# Designing a minibinder against a bacterial MEKHLA domain-containing protein

The site on this bacterial MEKHLA domain-containing protein mixes hydrophobic side chains with charged and polar groups across helices, strands and loops. A binder faces the problem of covering the oily surface while compensating any polar group that it cuts off from water.

Target sequence: MDNWKESRVQAELIFASYAKLLGKPLLELTSTDDLLEKMYFADFAILSHGTQDDPIFNFANQFALDKFELTWLDMRNLPSRYSAEAPSREERKALLDRVTQYGFIDDYQGVRISSTGKRFLIKQAVVWNLVDEEGVYRGQAAAFSQCEDL

Starting minibinder, 63 residues: SEEERELRREMDEDFKRFRETMEELNELAAKSSDPEFHMEVQRILIRRQSDIFDKYDLPGPFI

All structures and changes in binding here come from computation, not measurement. Mutations always refer to the binder, and each mutant is made from and compared with the current lead, which at first is the starting design.

Mutant 1. M39F puts an aromatic ring in place of a flexible methionine in helix 2. The starting design has no reliable placement on the target, so the partners of its Met39 are unknown. M39F is predicted to make little difference to binding, and it is not kept. The mutant's placement is also uncertain, leaving no contacts to interpret.

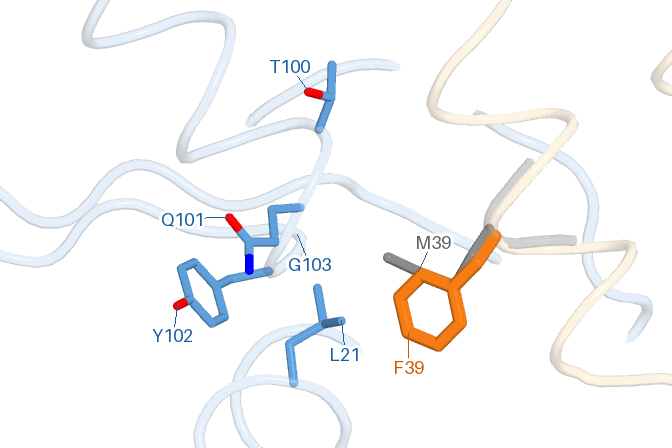
M39F near target Thr100, Gln101, Tyr102 and Gly103, with the old side chain gray, the new one orange and target residues blue. Each close-up shows one of several predicted models, with close polar atoms joined by dashes; the text goes by what most predictions agree on, which may be fewer bonds.

Mutant 2. D54T+P61E removes a negative charge from helix 2 and adds one in place of a rigid proline in the binder's terminal loop. Neither old residue has assignable contacts. D54T+P61E versus the current lead: predicted to be about equivalent. The complex remains ill-defined, and the starting design stays.

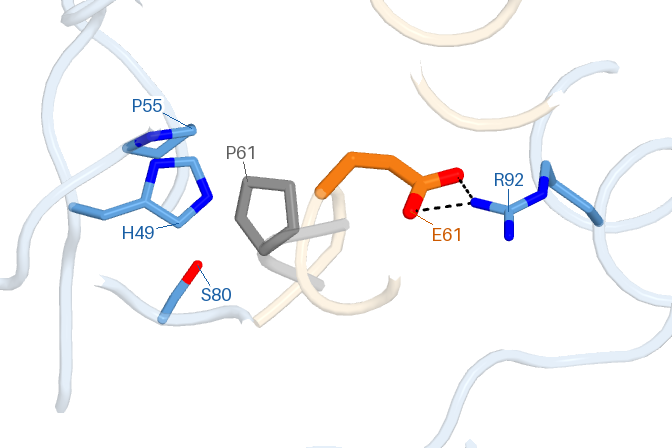
P61E with target His49, Pro55, Ser80 and Arg92.

Mutant 3. F53Y+P59V adds a hydroxyl to a ring in helix 2 and swaps a loop proline for valine, again at positions with unknown partners. Predicted affinity for the target: worsened. With no dependable model of the complex, the loss cannot be traced to a contact or to either mutation, and the pair is dropped.

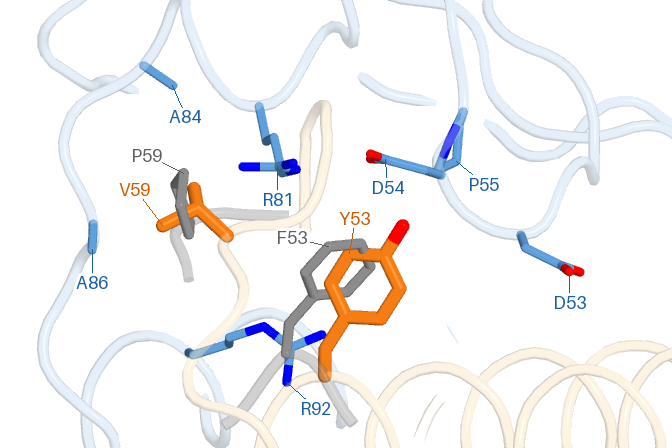
F53Y+P59V with target Asp53, Pro55, Arg81 and Arg92.

Mutant 4. F53Y+F62M combines the same tyrosine with a methionine in the terminal loop, replacing two phenylalanines whose contacts are undefined. F53Y+F62M is predicted to improve binding, and it becomes the current lead. The binder now takes a definite position: its Tyr53 hydrogen-bonds to the backbone of target Asp53, and the backbone of its Met62 bonds to target Ser80. The hydroxyl offers a bond that phenylalanine cannot make, but F53Y also appears in mutant 3, so the accompanying mutation seems to matter.

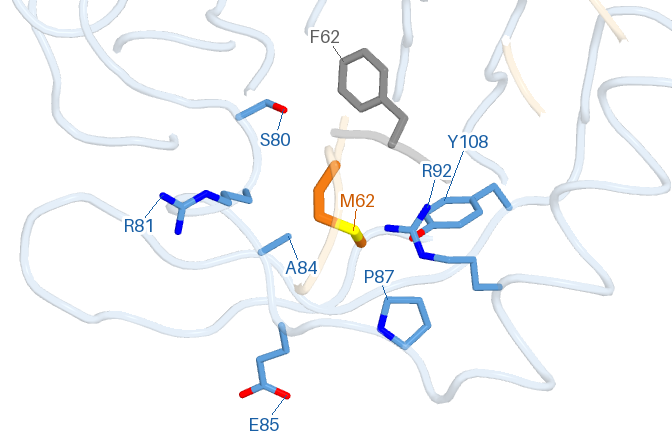
F62M with target Ser80, Ala84, Pro87 and Tyr108.

Mutant 5. D54E lengthens an acidic side chain in helix 2 by one methylene. In the current lead, binder Asp54 forms a salt bridge with target Lys93. D54E versus that lead: weaker in the prediction, so it is set aside. The mutant no longer docks convincingly. Since the charge is unchanged, the extra reach or flexibility may be a poor match for this arrangement.

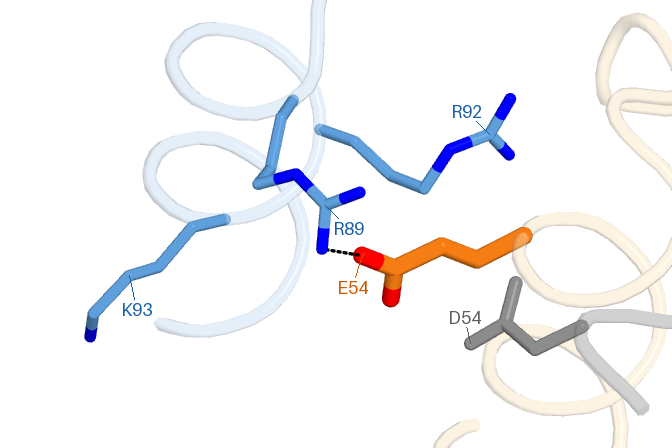
D54E with target Arg89, Arg92 and Lys93.

Mutant 6. R19Q substitutes a neutral amide for a helix 1 arginine that lies against target Asp53 and forms a salt bridge with it. Computed affinity for the target: worsened. The model loses its clear binding position, and the arginine stays. Glutamine can make hydrogen bonds, but it likely lacks the charge and length that suit this aspartate.

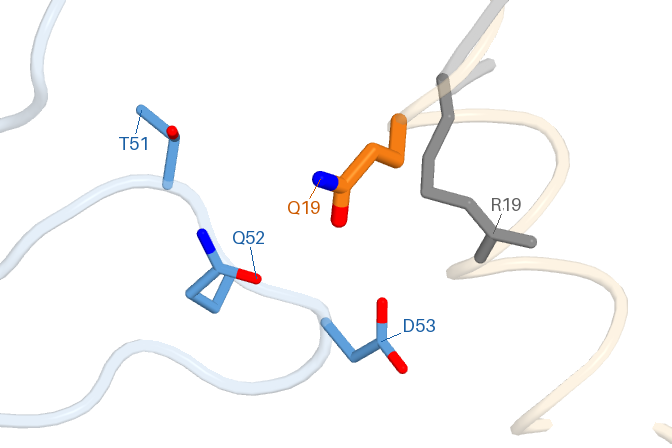
R19Q with target Thr51, Gln52 and Asp53.

Mutant 7. Q49H+G60Y introduces rings into helix 2 and the terminal loop. Binder Gln49 hydrogen-bonds to the backbone of target Gln52, while binder Gly60 only grazes target Arg81 and Arg92. Q49H+G60Y is expected to improve binding greatly, and both mutations are carried forward. Binder His49 bonds to the backbone of target Asp53 and rests against target Pro55. In the loop, the new Tyr60 lies against target Arg92, and binder Met62 gains contact with target Tyr108. Both rings plausibly add close-fitting surface, especially where glycine offers no side chain, but their contributions cannot be separated.

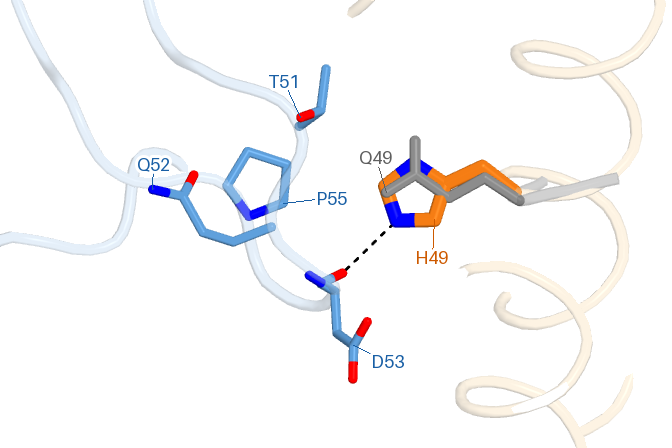
Q49H with target Thr51, Gln52, Asp53 and Pro55.

Mutant 8. D54E returns in a changed setting: binder Asp54 now forms salt bridges with target Arg89 and Arg92, and its backbone hydrogen-bonds to that same Arg89. D54E versus the current lead: predicted to be stronger, and it is adopted. Binder Glu54 keeps a salt bridge to target Arg89. Elsewhere, binder Gln42 shifts its packing from target Tyr137 to Asn129, binder Tyr60 reaches target Pro87, and the backbone of binder Met62 bonds to target Ser80. The longer acid may let the interface settle differently. Taken with mutant 5, this shows that one substitution can have opposite predicted effects in different backgrounds.

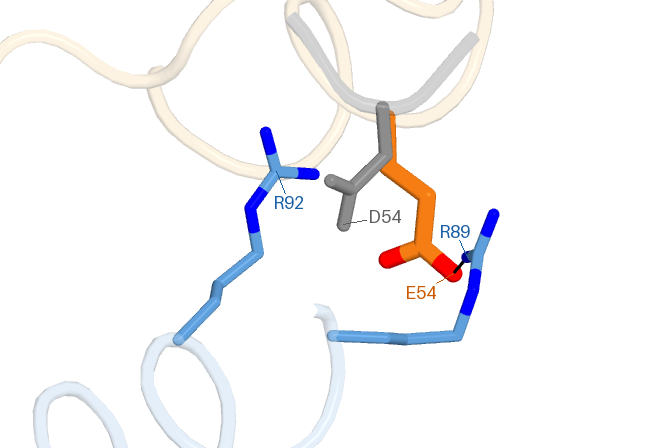
D54E with target Arg89 and Arg92.

Mutant 9. D57Y places a large aromatic residue in the terminal loop, where binder Asp57 just brushes target Arg89. Expected affinity for the target: much worsened, so the aspartate stays. The tyrosine finds no lasting partner, and the contacts just gained by binder Gln42, Tyr60 and Met62 disappear. The aspartate may help shape the loop or complement nearby positive charge, despite having so little direct contact.

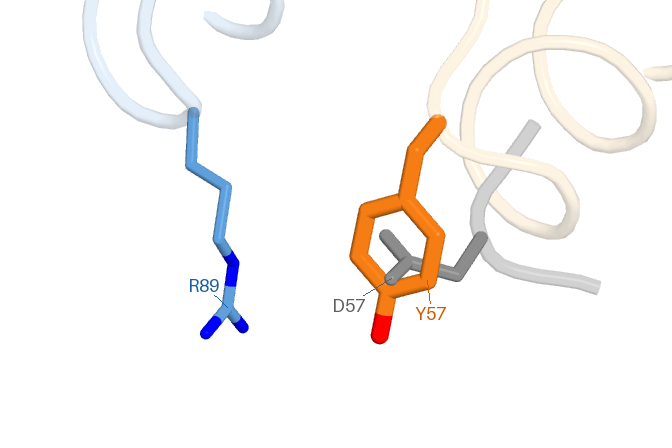
D57Y with target Arg89.

Mutant 10. F18Y adds a hydroxyl to a helix 1 phenylalanine that has no persistent contact with the target. F18Y is predicted to improve binding, and it joins the current lead. The tyrosine makes only glancing contact with target Thr51 and Asp53. Meanwhile binder Glu54 loses its salt bridge to target Arg89, and binder Met62 loses its contacts with target Ser80 and Ala84. A hydroxyl may suit the edge of this polar target loop, but the contacts do not readily explain the gain.

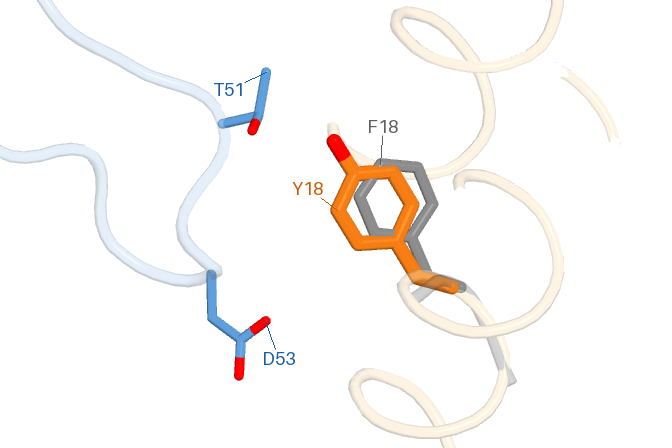
F18Y with target Thr51 and Asp53.

Mutant 11. R43Y+L58N changes helix 2 and the terminal loop. Binder Arg43 leans on target Thr100 and hydrogen-bonds to the target backbone at Thr100 and Gln101, while binder Leu58 lightly touches target Arg92. R43Y+L58N versus the current lead: far weaker as modelled, with no trustworthy docking, and the pair is discarded. Tyrosine likely cannot reproduce the way arginine donates hydrogen bonds to neighboring carbonyls, though losing the hydrophobic leucine could also unsettle the binder's loop.

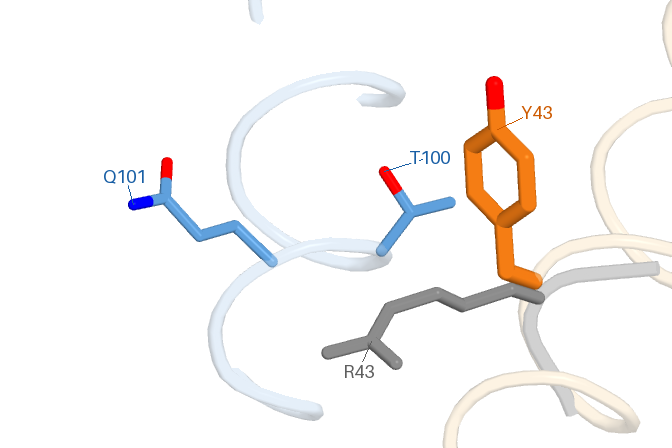
R43Y with target Thr100 and Gln101.

Mutant 12. H49F+Y53R replaces two helix 2 residues that both hydrogen-bond to the backbone of target Asp53, with the histidine also resting on target Pro55. Predicted affinity for the target: sharply worsened. The mutant has no well-defined position and is not kept. Phenylalanine lacks histidine's polar nitrogens, and arginine trades a rigid ring for a flexible, charged chain. Either change could loosen the hold on this target loop.

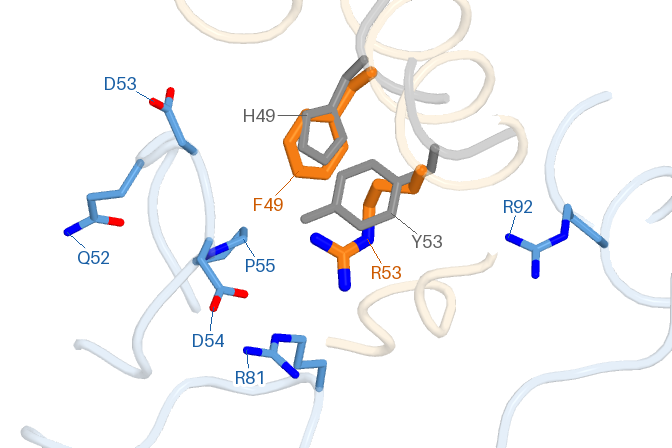
H49F+Y53R with target Asp53, Pro55, Arg81 and Arg92.

Mutant 13. A29R puts a long, positive side chain in helix 1, where binder Ala29 skims target Glu134 and Gly135. A29R is expected to impair binding severely, and the alanine is retained. No reliable complex emerges. Although a nearby glutamate might seem to invite a salt bridge, there may be too little room for arginine where the helix passes this target loop.

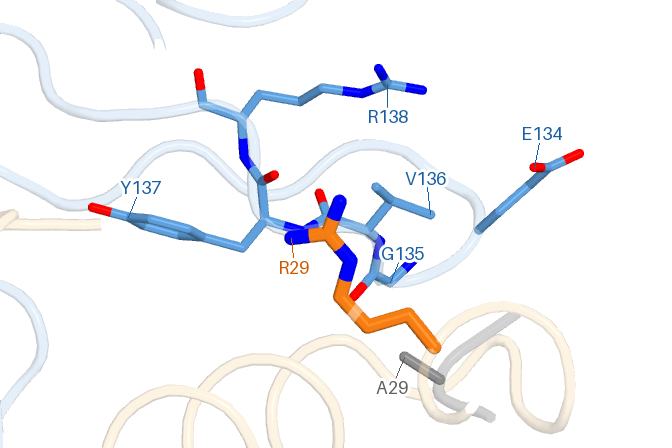
A29R, superimposed on the current lead's pose, with target Glu134, Gly135, Val136, Tyr137 and Arg138.

Mutant 14. R19L exchanges the helix 1 arginine, still packed against and salt-bridged to target Asp53, for a branched hydrocarbon. R19L versus the current lead: computed to be much weaker, and it is rejected. The binder's position again becomes uncertain. Leucine favors helices but offers nothing to a carboxylate. Together with R19Q, this suggests that neither a neutral polar group nor hydrophobic packing replaces the charge pair.

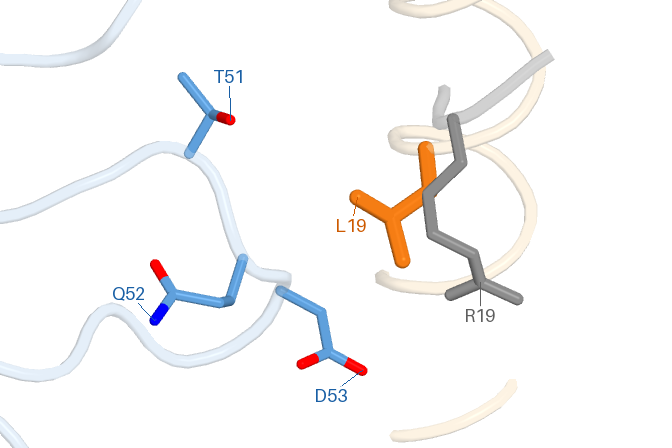
R19L with target Thr51, Gln52 and Asp53.

Mutant 15. R43Q+Y53H shortens two helix 2 side chains that bond to the target's backbone, the arginine at Thr100 and Gln101 and the tyrosine at Asp53. Modelled affinity for the target: greatly worsened, so neither is kept. Much of the interface nevertheless survives. Binder Gln43 still touches and bonds to target Thr100, though it misses target Gln101. Binder His53 keeps the bond to target Asp53, and binder Glu54 even regains its salt bridge with target Arg89. The lost charge or shorter reach may matter, but these contacts hardly account for so large a drop.

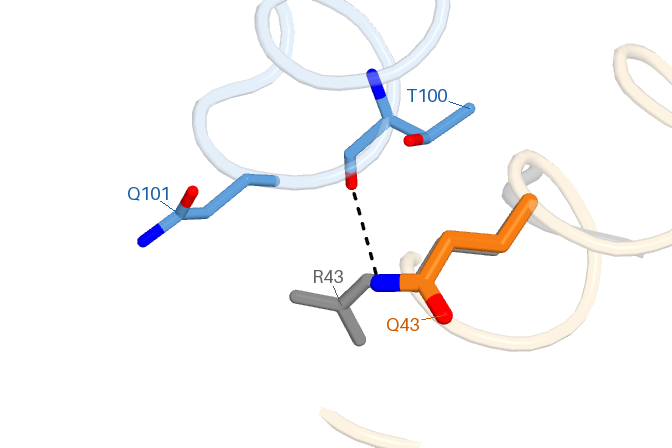
R43Q with target Thr100 and Gln101.

Mutant 16. F15V shrinks a helix 1 phenylalanine whose side chain sits against target Asp53. F15V is predicted to impair binding substantially, and the current lead stands. The mutant cannot be placed with confidence. Valine is likely too short to cover the same surface, and its branching near the backbone may also destabilize the helix.

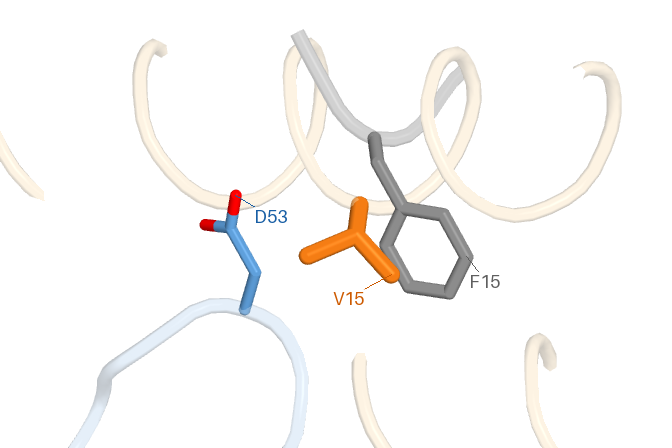
F15V with target Asp53.

Mutant 17. I63E makes the side chain of the binder's C-terminal residue acidic. The isoleucine nestles among target Leu47, Ser48, His49, Phe57, Val127, Gln140, Ala141 and Ala142, while its backbone hydrogen-bonds to target Arg112. I63E versus the current lead: predicted to be far weaker. It yields no credible bound arrangement and is dropped. Burying a charged side chain in this largely nonpolar pocket probably costs more than the nearby arginine can repay.

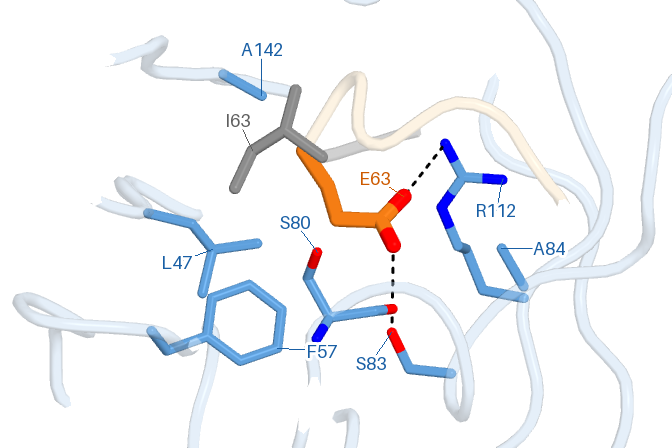
I63E with target Leu47, Phe57, Arg112 and Ala142.

Mutant 18. R19Y+L58F installs aromatic rings in helix 1 and the terminal loop. Binder Arg19 pairs with target Asp53, and binder Leu58 has marginal contact with target Arg92. Expected affinity for the target: much worsened. The docking is unreliable, and the pair is not adopted. Loss of the salt bridge would fit R19Q and R19L, although the bulkier loop residue may share the blame.

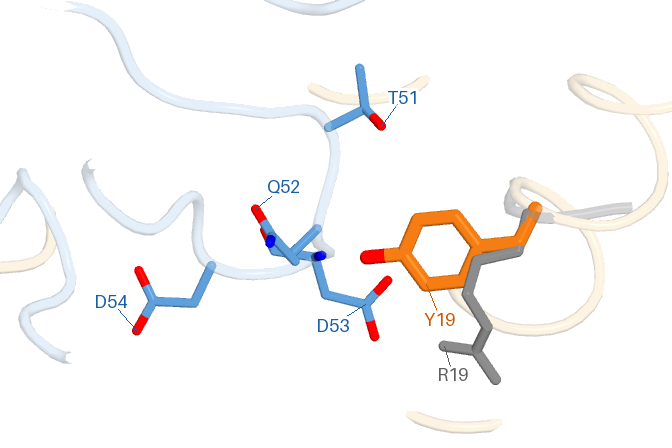
R19Y, superimposed on the current lead's pose, with target Thr51, Gln52, Asp53 and Asp54.

The best design overall is mutant 10, which carries F18Y+Q49H+F53Y+D54E+G60Y+F62M. It is predicted to bind far better than the starting design, and its interface is modelled with confidence.

Final sequence: SEEERELRREMDEDFKRYRETMEELNELAAKSSDPEFHMEVQRILIRRHSDIYEKYDLPYPMI

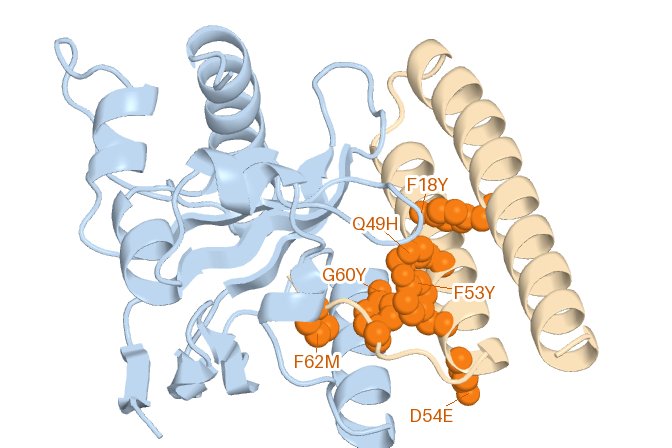
The whole final complex, with the target pale blue, the binder pale orange and side chains that differ from the start shown as orange spheres.

The predictions favor a binder whose terminal loop presents hydrophobic and aromatic side chains. Binder Ile63 fills the pocket on the target's strands, binder Met62 lies against target Pro87, Leu95 and Tyr108, and binder Tyr60 covers target Arg92 and Leu96. Of these positions, only 63 is tested by a single mutation.

They also favor surrounding target Asp53. The binder supplies a positive Arg19 for its charge, a large Phe15 for packing, and the polar rings of His49 and Tyr53 for hydrogen bonds to its backbone, with tyrosine preferred to phenylalanine at binder position 18. Elsewhere, the long Arg43 of the binder reaches the target backbone at Thr100 and Gln101, although it is only ever replaced alongside another residue. Binder Asn26, Gln42, Leu45 and Ile46 gather around target Tyr137 in the model but remain untested.

The predictions argue against neutral residues at binder position 19, a small one at 15, an acidic side chain at 63, arginine at 29 and tyrosine at 57. Those last two show that a position with little direct contact can still be sensitive. Glutamate at binder position 54 is favored only once His49 and Tyr60 are present, so a rejected conservative mutation can be worth revisiting after the interface changes.